# Substitutions in a minibinder against a cupin barrel protein

The target is a Cupin 2 conserved barrel domain-containing protein from Alphaproteobacteria.

Target sequence: MEATIISLKPLSGNFPKISRPGLSIYEVVPVSAGQPFKLEIFDLSGPMTPHYHKIQSHLITVLEGYLEVLTTEKEPLLLGPLESITIVPGVIHNIKSVGNVVRFSSLASPAFDYPEDVYSPETPSSGSELV

Starting binder: LPNVFDVLDAKLGDSPDLRRGFSLFLLAKAPEKQEEQGGEEPPTFSKEEFSAAVDEFLRARRAQ

Here is the predicted structure of the unmutated complex.
Amino acid sequence: MEATIISLKPLSGNFPKISRPGLSIYEVVPVSAGQPFKLEIFDLSGPMTPHYHKIQSHLITVLEGYLEVLTTEKEPLLLGPLESITIVPGVIHNIKSVGNVVRFSSLASPAFDYPEDVYSPETPSSGSELV
Amino acid sequence: LPNVFDVLDAKLGDSPDLRRGFSLFLLAKAPEKQEEQGGEEPPTFSKEEFSAAVDEFLRARRAQ
Repeated sequence: MEATIISLKPLSGNFPKISRPGLSIYEVVPVSAGQPFKLEIFDLSGPMTPHYHKIQSHLITVLEGYLEVLTTEKEPLLLGPLESITIVPGVIHNIKSVGNVVRFSSLASPAFDYPEDVYSPETPSSGSELV
Repeated sequence: LPNVFDVLDAKLGDSPDLRRGFSLFLLAKAPEKQEEQGGEEPPTFSKEEFSAAVDEFLRARRAQ
């Protein structure tokens, strides 16, 4: 067994902000008025939908397990424990666990929980609709 | 809105090693900050406190 460095007291005293099959999100430093960033822990099993953000940057650091990151800019990256990537606004990315559940942190700034600064990477195929 | 990636860019650059190290440092720092605040409320950081945390991380790393 590996103990990760999980001394995450906020997790033990807080419930997941989001909890659904394949995804749990825990707040370590939540959004609050005037605060410049948020810090979250994700437990992910399987893929997330490809998306991008218009405003937030994210620094993602894997804590346990393995995360595959595919961006439009580069070949897929496999991130193992204690590896990180910075994702800036406008970069389409698709992430998924490899093998078992991956746990990673996300440092995001600016700080907001606007219903999701999450946009689909719409290809301009003839069947797609605008947003 | 304030953005702390300006601080990371200025002080850590694009270094994956430094950025991952700081993110781990910050994860450990958050519960300490919560205790300093009395332990009842979630931890909060001003941009100045964030910048100071980056400085503290860099100082600790150089002492290794």

All structures here are computed rather than measured, so read every effect on binding as a prediction.

## F5Y

Problem: Would the F5Y candidate be predicted to bind weaker than the starting design, or stronger?

Solution: Stronger, most likely, and it becomes the running best. In the binder's first helix, Phe5 packs against target Ser57, His58, Leu59, Thr86, Ala108 and Ser109. Tyr5 keeps part of that packing and hydrogen-bonds to the backbone of target Leu59 and Leu107, so its hydroxyl plausibly pays for being buried.

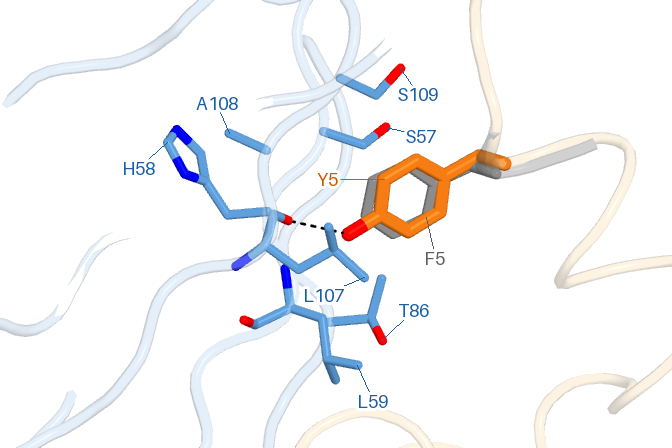
F5Y near target Ser57, His58, Leu59 and Leu107, with the old side chain gray, the new one orange and target residues blue. In every panel, a dashed line is a polar contact in that particular model; the text counts only contacts that most of the models share.

## L1Y and L27V

Problem: Is this candidate a predicted improvement or a regression over the running best?

Solution: A large regression, with no reliable pose. The binder's terminal Leu1 touches target Pro110 and Phe112, while Leu27, in the second helix, nestles among target Val28, Leu39, Ile41, Leu63 and Ser105. Valine may underfill that hydrophobic pocket, but either substitution could be responsible.

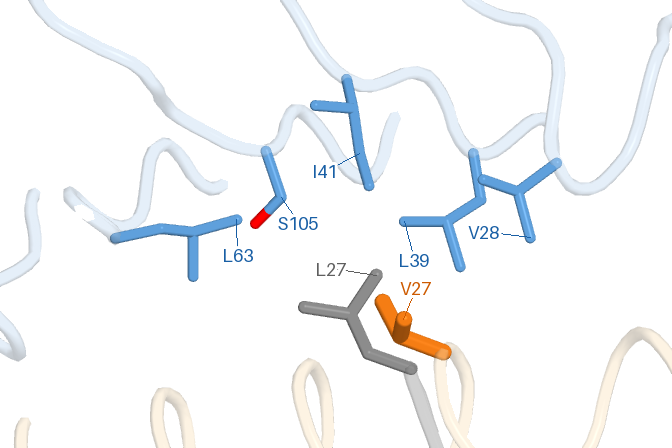
L27V among target Val28, Leu39, Ile41 and Leu63.

## P16S and P31F

Problem: True or false: P16S with P31F weakens predicted binding.

Solution: False, it strengthens it, and both substitutions carry forward. Both remove prolines from the binder's second helix, which may steady it. Ser16, like Pro16, only grazes target Ser84. Pro31 has no lasting contact, whereas Phe31 reaches target Val28. Binder Arg20 and Leu27 lose packing on target Leu82 and Ser105, respectively. Neither substitution can be credited alone.

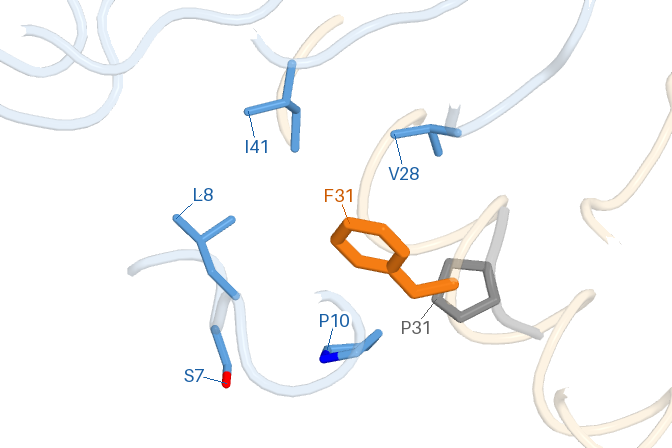
P31F beside target Pro10, Val28 and Ile41.

## L24W

Problem: Would L24W make a stronger or a weaker candidate in the model?

Solution: Far weaker, it seems. Binder Leu24, in the second helix, rests on target Ile6 and Leu82. With tryptophan, no dependable complex emerges. Both side chains are hydrophobic, so the bulk of the indole is the likely problem.

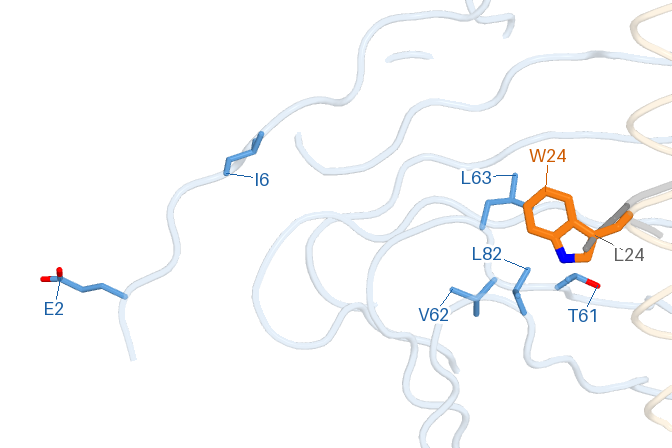
L24W near target Ile6, Leu63 and Leu82.

## F31Y and P43E

Problem: Is this candidate predicted to bind worse than the running best?

Solution: Yes, much worse. The pose shifts, and the binder's ring at 31 trades target Val28 for Leu11. Loop residue Pro43 only brushes target Val28, Val29 and Pro30, while Glu43 makes a backbone hydrogen bond to target Gln35. Binder Asn3, Phe45 and Lys47 all lose interactions, suggesting a broad disturbance that cannot be pinned on one substitution.

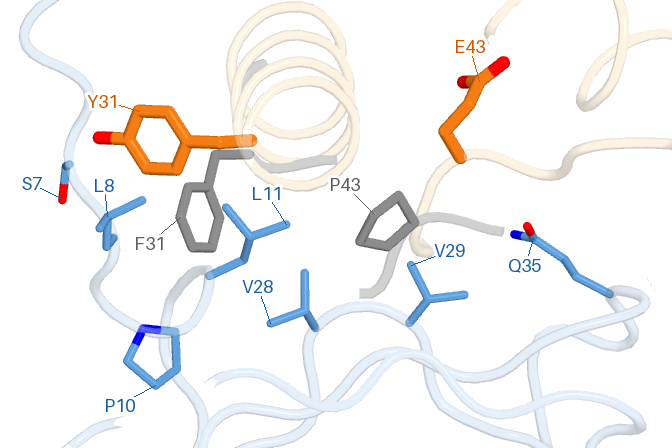
F31Y and P43E with target Leu11, Val28, Val29 and Gln35.

## P2V

Problem: Is predicted binding gained or reduced with P2V?

Solution: Neither; it is about the same, and Pro2 stays. In the binder's opening loop, proline and valine both lean on target Pro36. Either compact nonpolar side chain apparently suffices.

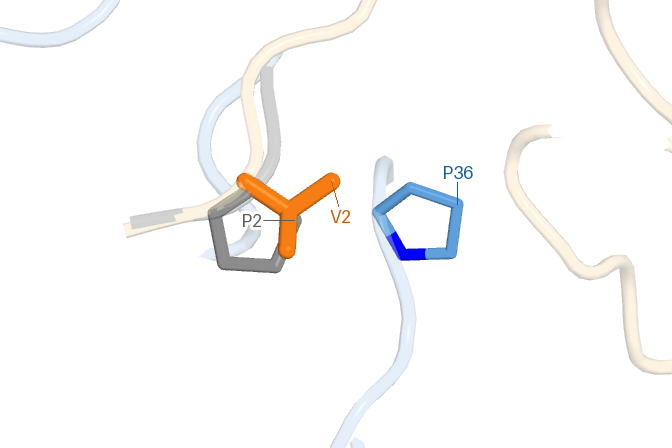
P2V beside target Pro36.

## P43W

Problem: Would the P43W candidate be expected to bind weaker than the running best, or stronger?

Solution: Much weaker, most likely. Trp43 turns proline's glancing contact into packing on target Val29, but the pose moves. Its binder loop neighbors Pro42 and Thr44 lose target Pro30 and Gln35, respectively. Proline probably matters here for shaping the loop.

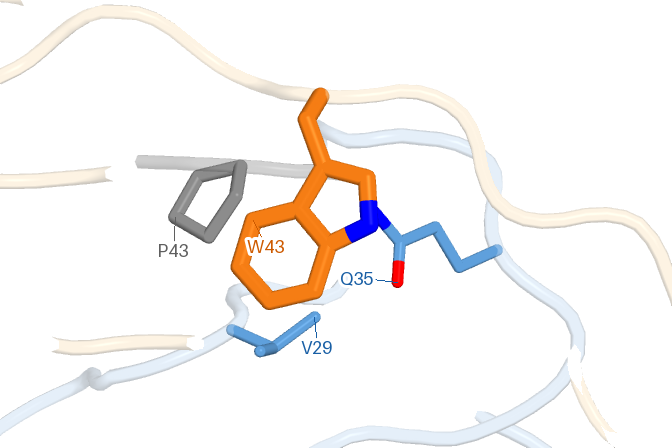
P43W near target Val29 and Gln35, with the old binder laid onto the new pose.

## N3L and L24W

Problem: In predicted binding, is this pair an improvement or a regression?

Solution: A large regression, without a trustworthy pose. Asn3, in the binder's opening loop, touches target Pro110 and hydrogen-bonds to Ser109, which a leucine side chain cannot do. However, L24W alone already disrupts the modeled complex, so this says little about Leu3.

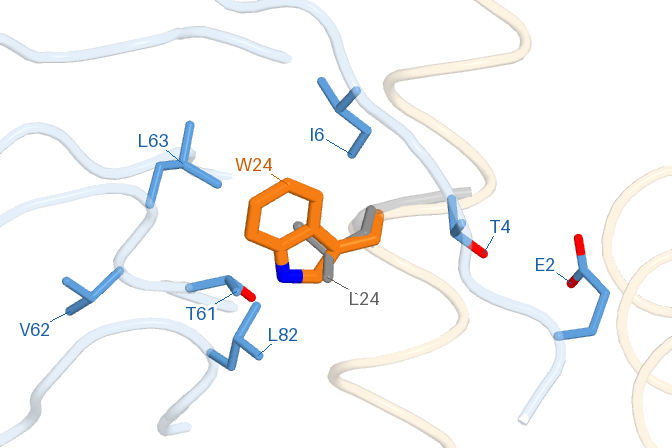
L24W near target Thr4, Ile6 and Leu82.

## L24Q

Problem: True or false: L24Q weakens predicted binding.

Solution: True, and severely; the model finds no convincing placement. Glutamine is close to leucine in size but would bring a polar amide to nonpolar target Ile6 and Leu82. Together with tryptophan, it suggests that binder position 24 needs both moderate size and hydrophobicity.

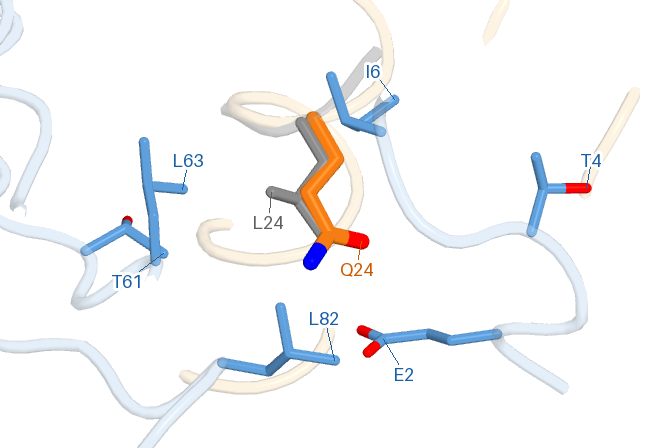
L24Q near target Ile6 and Leu82, with the variant laid onto the earlier design's pose.

## G21I and F50M

Problem: Would this pair make a stronger or a weaker candidate in the model?

Solution: Far weaker, it seems, and the pose becomes uncertain. Gly21, in the binder's second helix, has no persistent target contact, though isoleucine could crowd the binder's own fold. Phe50, in the third helix, packs against target Phe37 and Leu107, and methionine lacks its flat ring. Either change may be at fault.

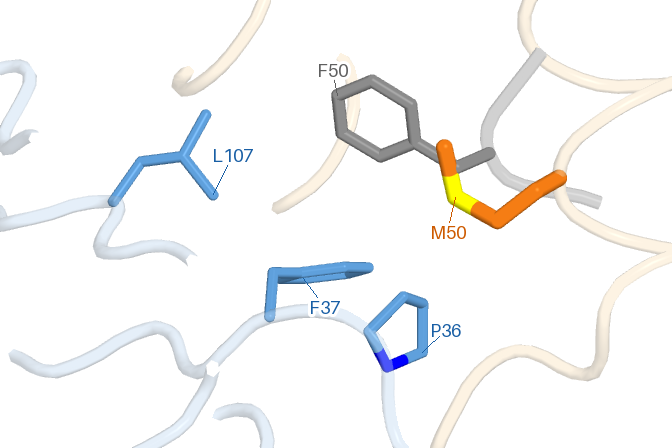
F50M near target Phe37 and Leu107, with the variant laid onto the earlier design's pose.

## Y5F and K47Y

Problem: Is this candidate predicted to bind worse than the running best?

Solution: No, it is better, and both substitutions are kept. Binder Phe5 gives up tyrosine's hydrogen bonds but regains target Thr86 and Ala108. In the third helix, Tyr47 lies against target Pro36 as Lys47 did, and aromatic rings generally pair well with proline.

Binder Val4 gains packing on target Ser109, and binder Asn3 redirects its hydrogen bond to that serine's backbone. Binder Pro2 and Asn3 release target Pro36 and Pro110, respectively. The credit cannot be divided, but the hydroxyl at position 5 appears dispensable.

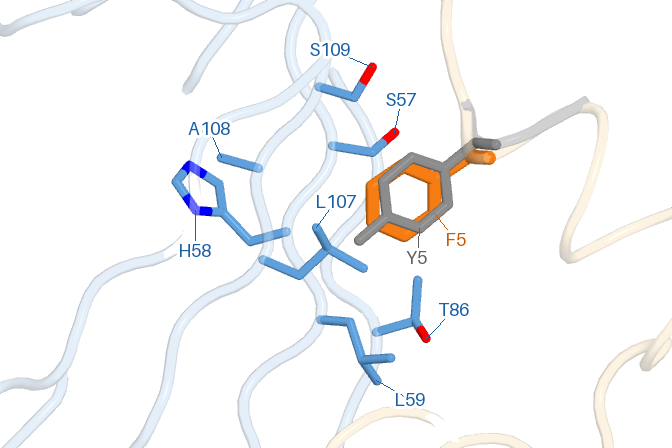
Y5F among target Leu59, Thr86, Leu107 and Ala108.

## F50K

Problem: Is predicted binding gained or reduced with F50K?

Solution: Sharply reduced, with no credible pose. Lysine replaces the binder's ring against target Phe37 and Leu107 with a flexible, charged chain. Burying a charge on that nonpolar patch is probably costly, as is losing the aromatic packing.

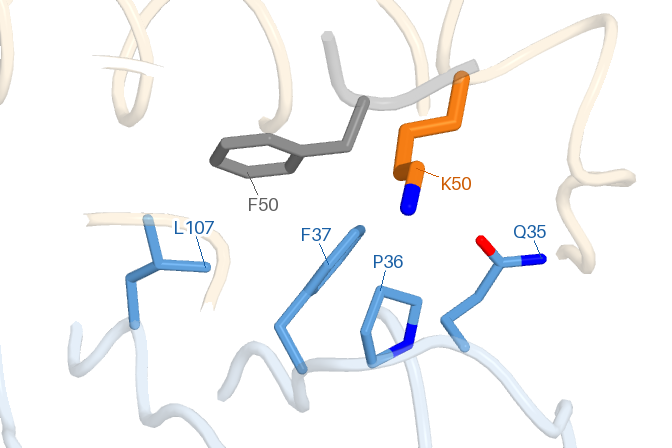
F50K beside target Phe37 and Leu107.

## F31Y and F45L

Problem: Would this candidate be predicted to bind weaker than the running best, or stronger?

Solution: Much weaker, most likely. Binder Phe31 sits on target Pro10 and Val28; Tyr31 moves to Leu8 and Leu11 and hydrogen-bonds to the Lys9 backbone. In the binder's long loop, Leu45 keeps phenylalanine's backbone bond to target Gln35 and its packing on Phe37, but loses Val29.

Binder Ser16 gains a backbone bond to target Ser84, while binder Leu26 and Tyr47 lose target Leu107 and Pro36, respectively. The new polar bonds apparently cannot offset the lost packing. Tyr31 leaves target Val28 in both of its candidates, but is never tested alone.

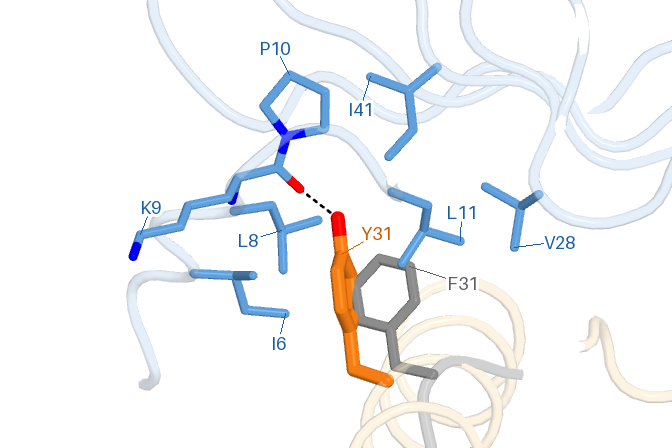
F31Y near target Leu8, Lys9, Pro10, Leu11 and Val28.

## V4R

Problem: Is V4R a predicted improvement or a regression over the running best?

Solution: A large regression, with no dependable pose. Val4, in the binder's first helix, tucks against target Pro36, Phe37 and Ser109 and makes a backbone hydrogen bond to Ser109. Arginine is probably too long and too polar for this niche.

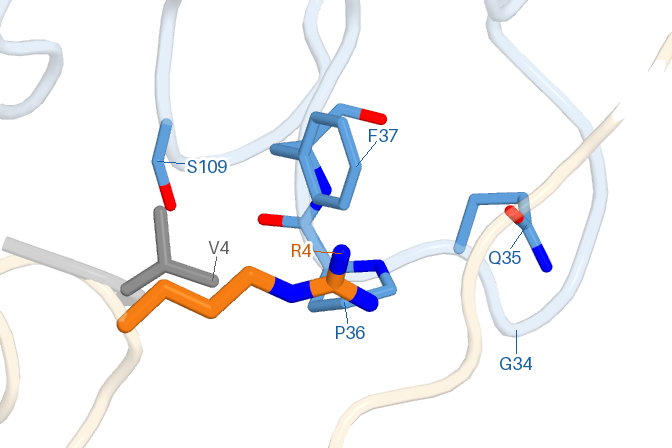
V4R near target Pro36, Phe37 and Ser109, with the variant laid onto the earlier design's pose.

## V4S

Problem: True or false: V4S weakens predicted binding.

Solution: True, though less than arginine does. Binder Ser4 keeps the backbone bond to target Ser109 and adds a hydrogen bond to the backbone of target Pro36, but loses valine's packing. Binder Asn3 also shifts its bond from the Ser109 backbone to the side chain. Nonpolar contact seems worth more here than an extra hydrogen bond.

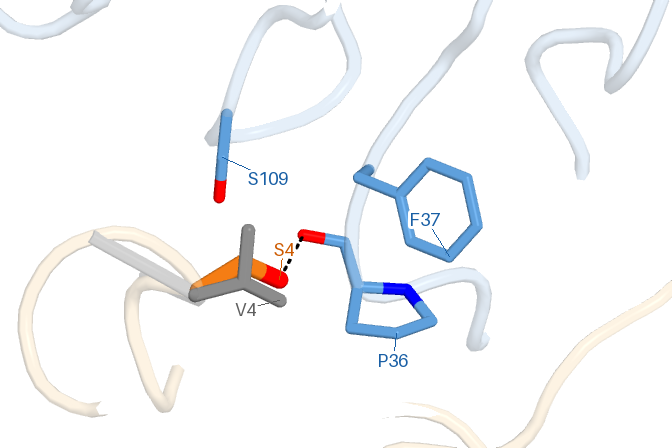
V4S beside target Pro36, Phe37 and Ser109.

## P43E

Problem: Would P43E alone make a stronger or a weaker candidate in the model?

Solution: Weaker, it seems. Binder Glu43 packs against target Val29, which proline only skims, so the contacts do not explain the decline. As with tryptophan, losing proline's restraint on the loop is a plausible cause.

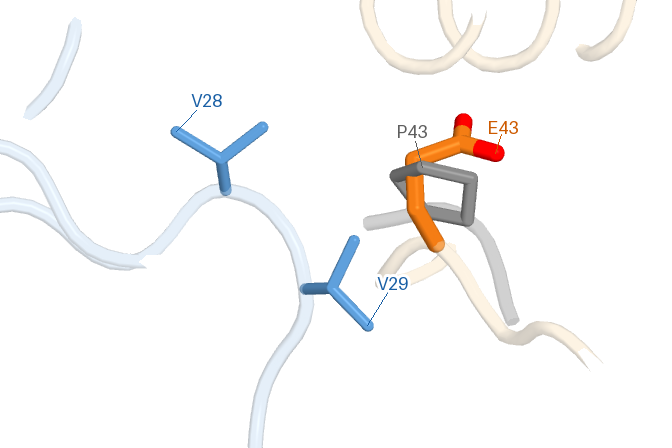
P43E beside target Val28 and Val29.

## N3P and V4T

Problem: Is this candidate predicted to bind worse than the running best?

Solution: Yes, worse. Binder Pro3 loses asparagine's hold on target Ser109. Thr4 hydrogen-bonds to target Ser109 and the Pro36 backbone, but no longer packs on Pro36 or Phe37. Binder Leu1 also leaves target Pro110 and Phe112, and binder Leu26 leaves target Leu39. The polar swap echoes V4S, though the proline may share the blame.

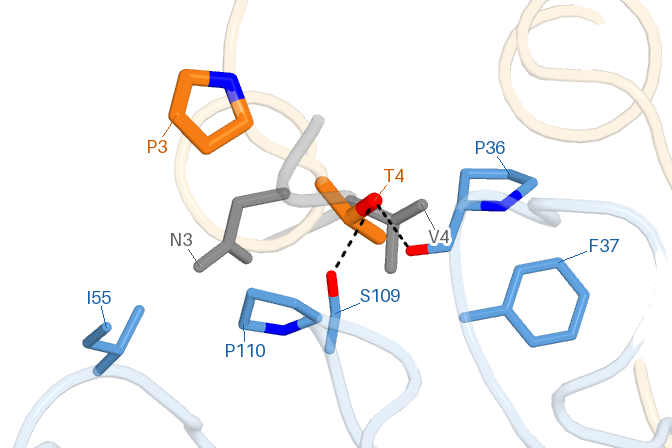
V4T and N3P near target Pro36, Phe37, Ser109 and Pro110.

## P2I and F50M

Problem: Is predicted binding gained or reduced with this pair?

Solution: Greatly reduced. Binder Ile2 packs on target Pro36, which Pro2 now only brushes. Binder Met50 keeps target Phe37 but loses Leu107, and binder Tyr47 comes off Pro36. Since position 2 tolerates valine and every candidate lacking Phe50 fares badly, F50M is the likelier cause, although it is never isolated.

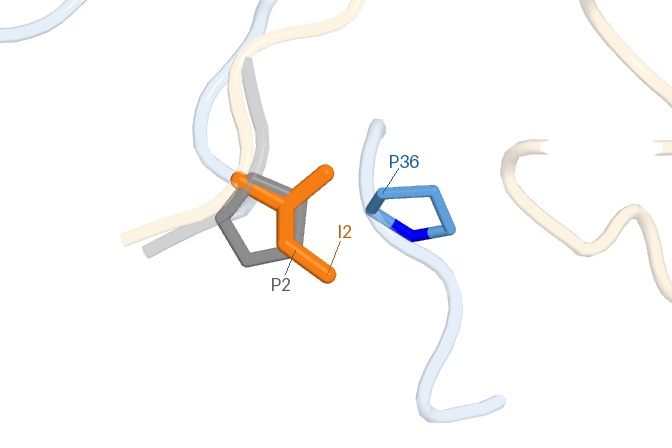
P2I beside target Pro36.

## The final design

The best design overall comes from the Y5F and K47Y candidate. It differs from the start by P16S, P31F and K47Y, with position 5 back at phenylalanine. Its modeled interface is confident, and its predicted binding is far better than the start's.

Final binder: LPNVFDVLDAKLGDSSDLRRGFSLFLLAKAFEKQEEQGGEEPPTFSYEEFSAAVDEFLRARRAQ

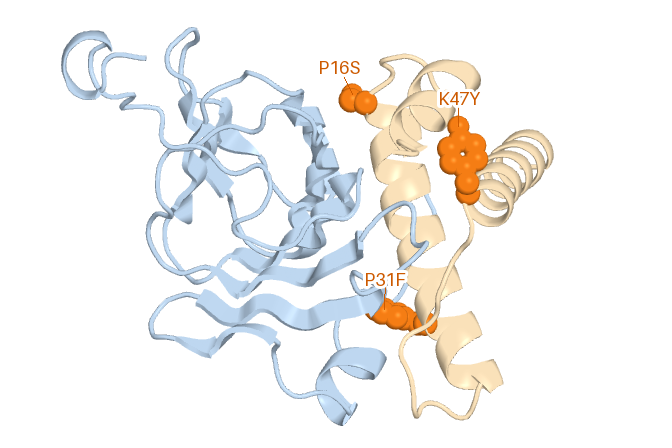
The final complex, with the target pale blue, the binder pale orange and side chains that differ from the start as orange spheres.

## What this target wants

The predictions favor closely fitted hydrophobic side chains. At the binder's N-terminal end, that means a small nonpolar Val4 against target Pro36 and Phe37, and an aromatic ring, Phe or Tyr, at position 5. Along the second helix, Leu24 covers target Ile6 and Leu82, with Leu26, Leu27 and Phe31 extending the nonpolar face. Further on, Phe45 and Phe50 meet target Phe37, and Tyr47 meets target Pro36. The evidence for positions 27, 31, 45 and 47 comes only from paired substitutions.

The model also retains hydrogen bonds from binder Asn3 and Val4 to target Ser109, Arg19 to target Thr86, and Ser23 to target Thr61. An untested salt bridge joins binder Glu35 to target Lys9.

The predictions argue against polar or charged side chains at binder positions 4, 24 and 50, extra bulk at 24, and replacing Pro43, despite its light contact. On this target, a new hydrogen bond seldom appears to repay lost hydrophobic packing.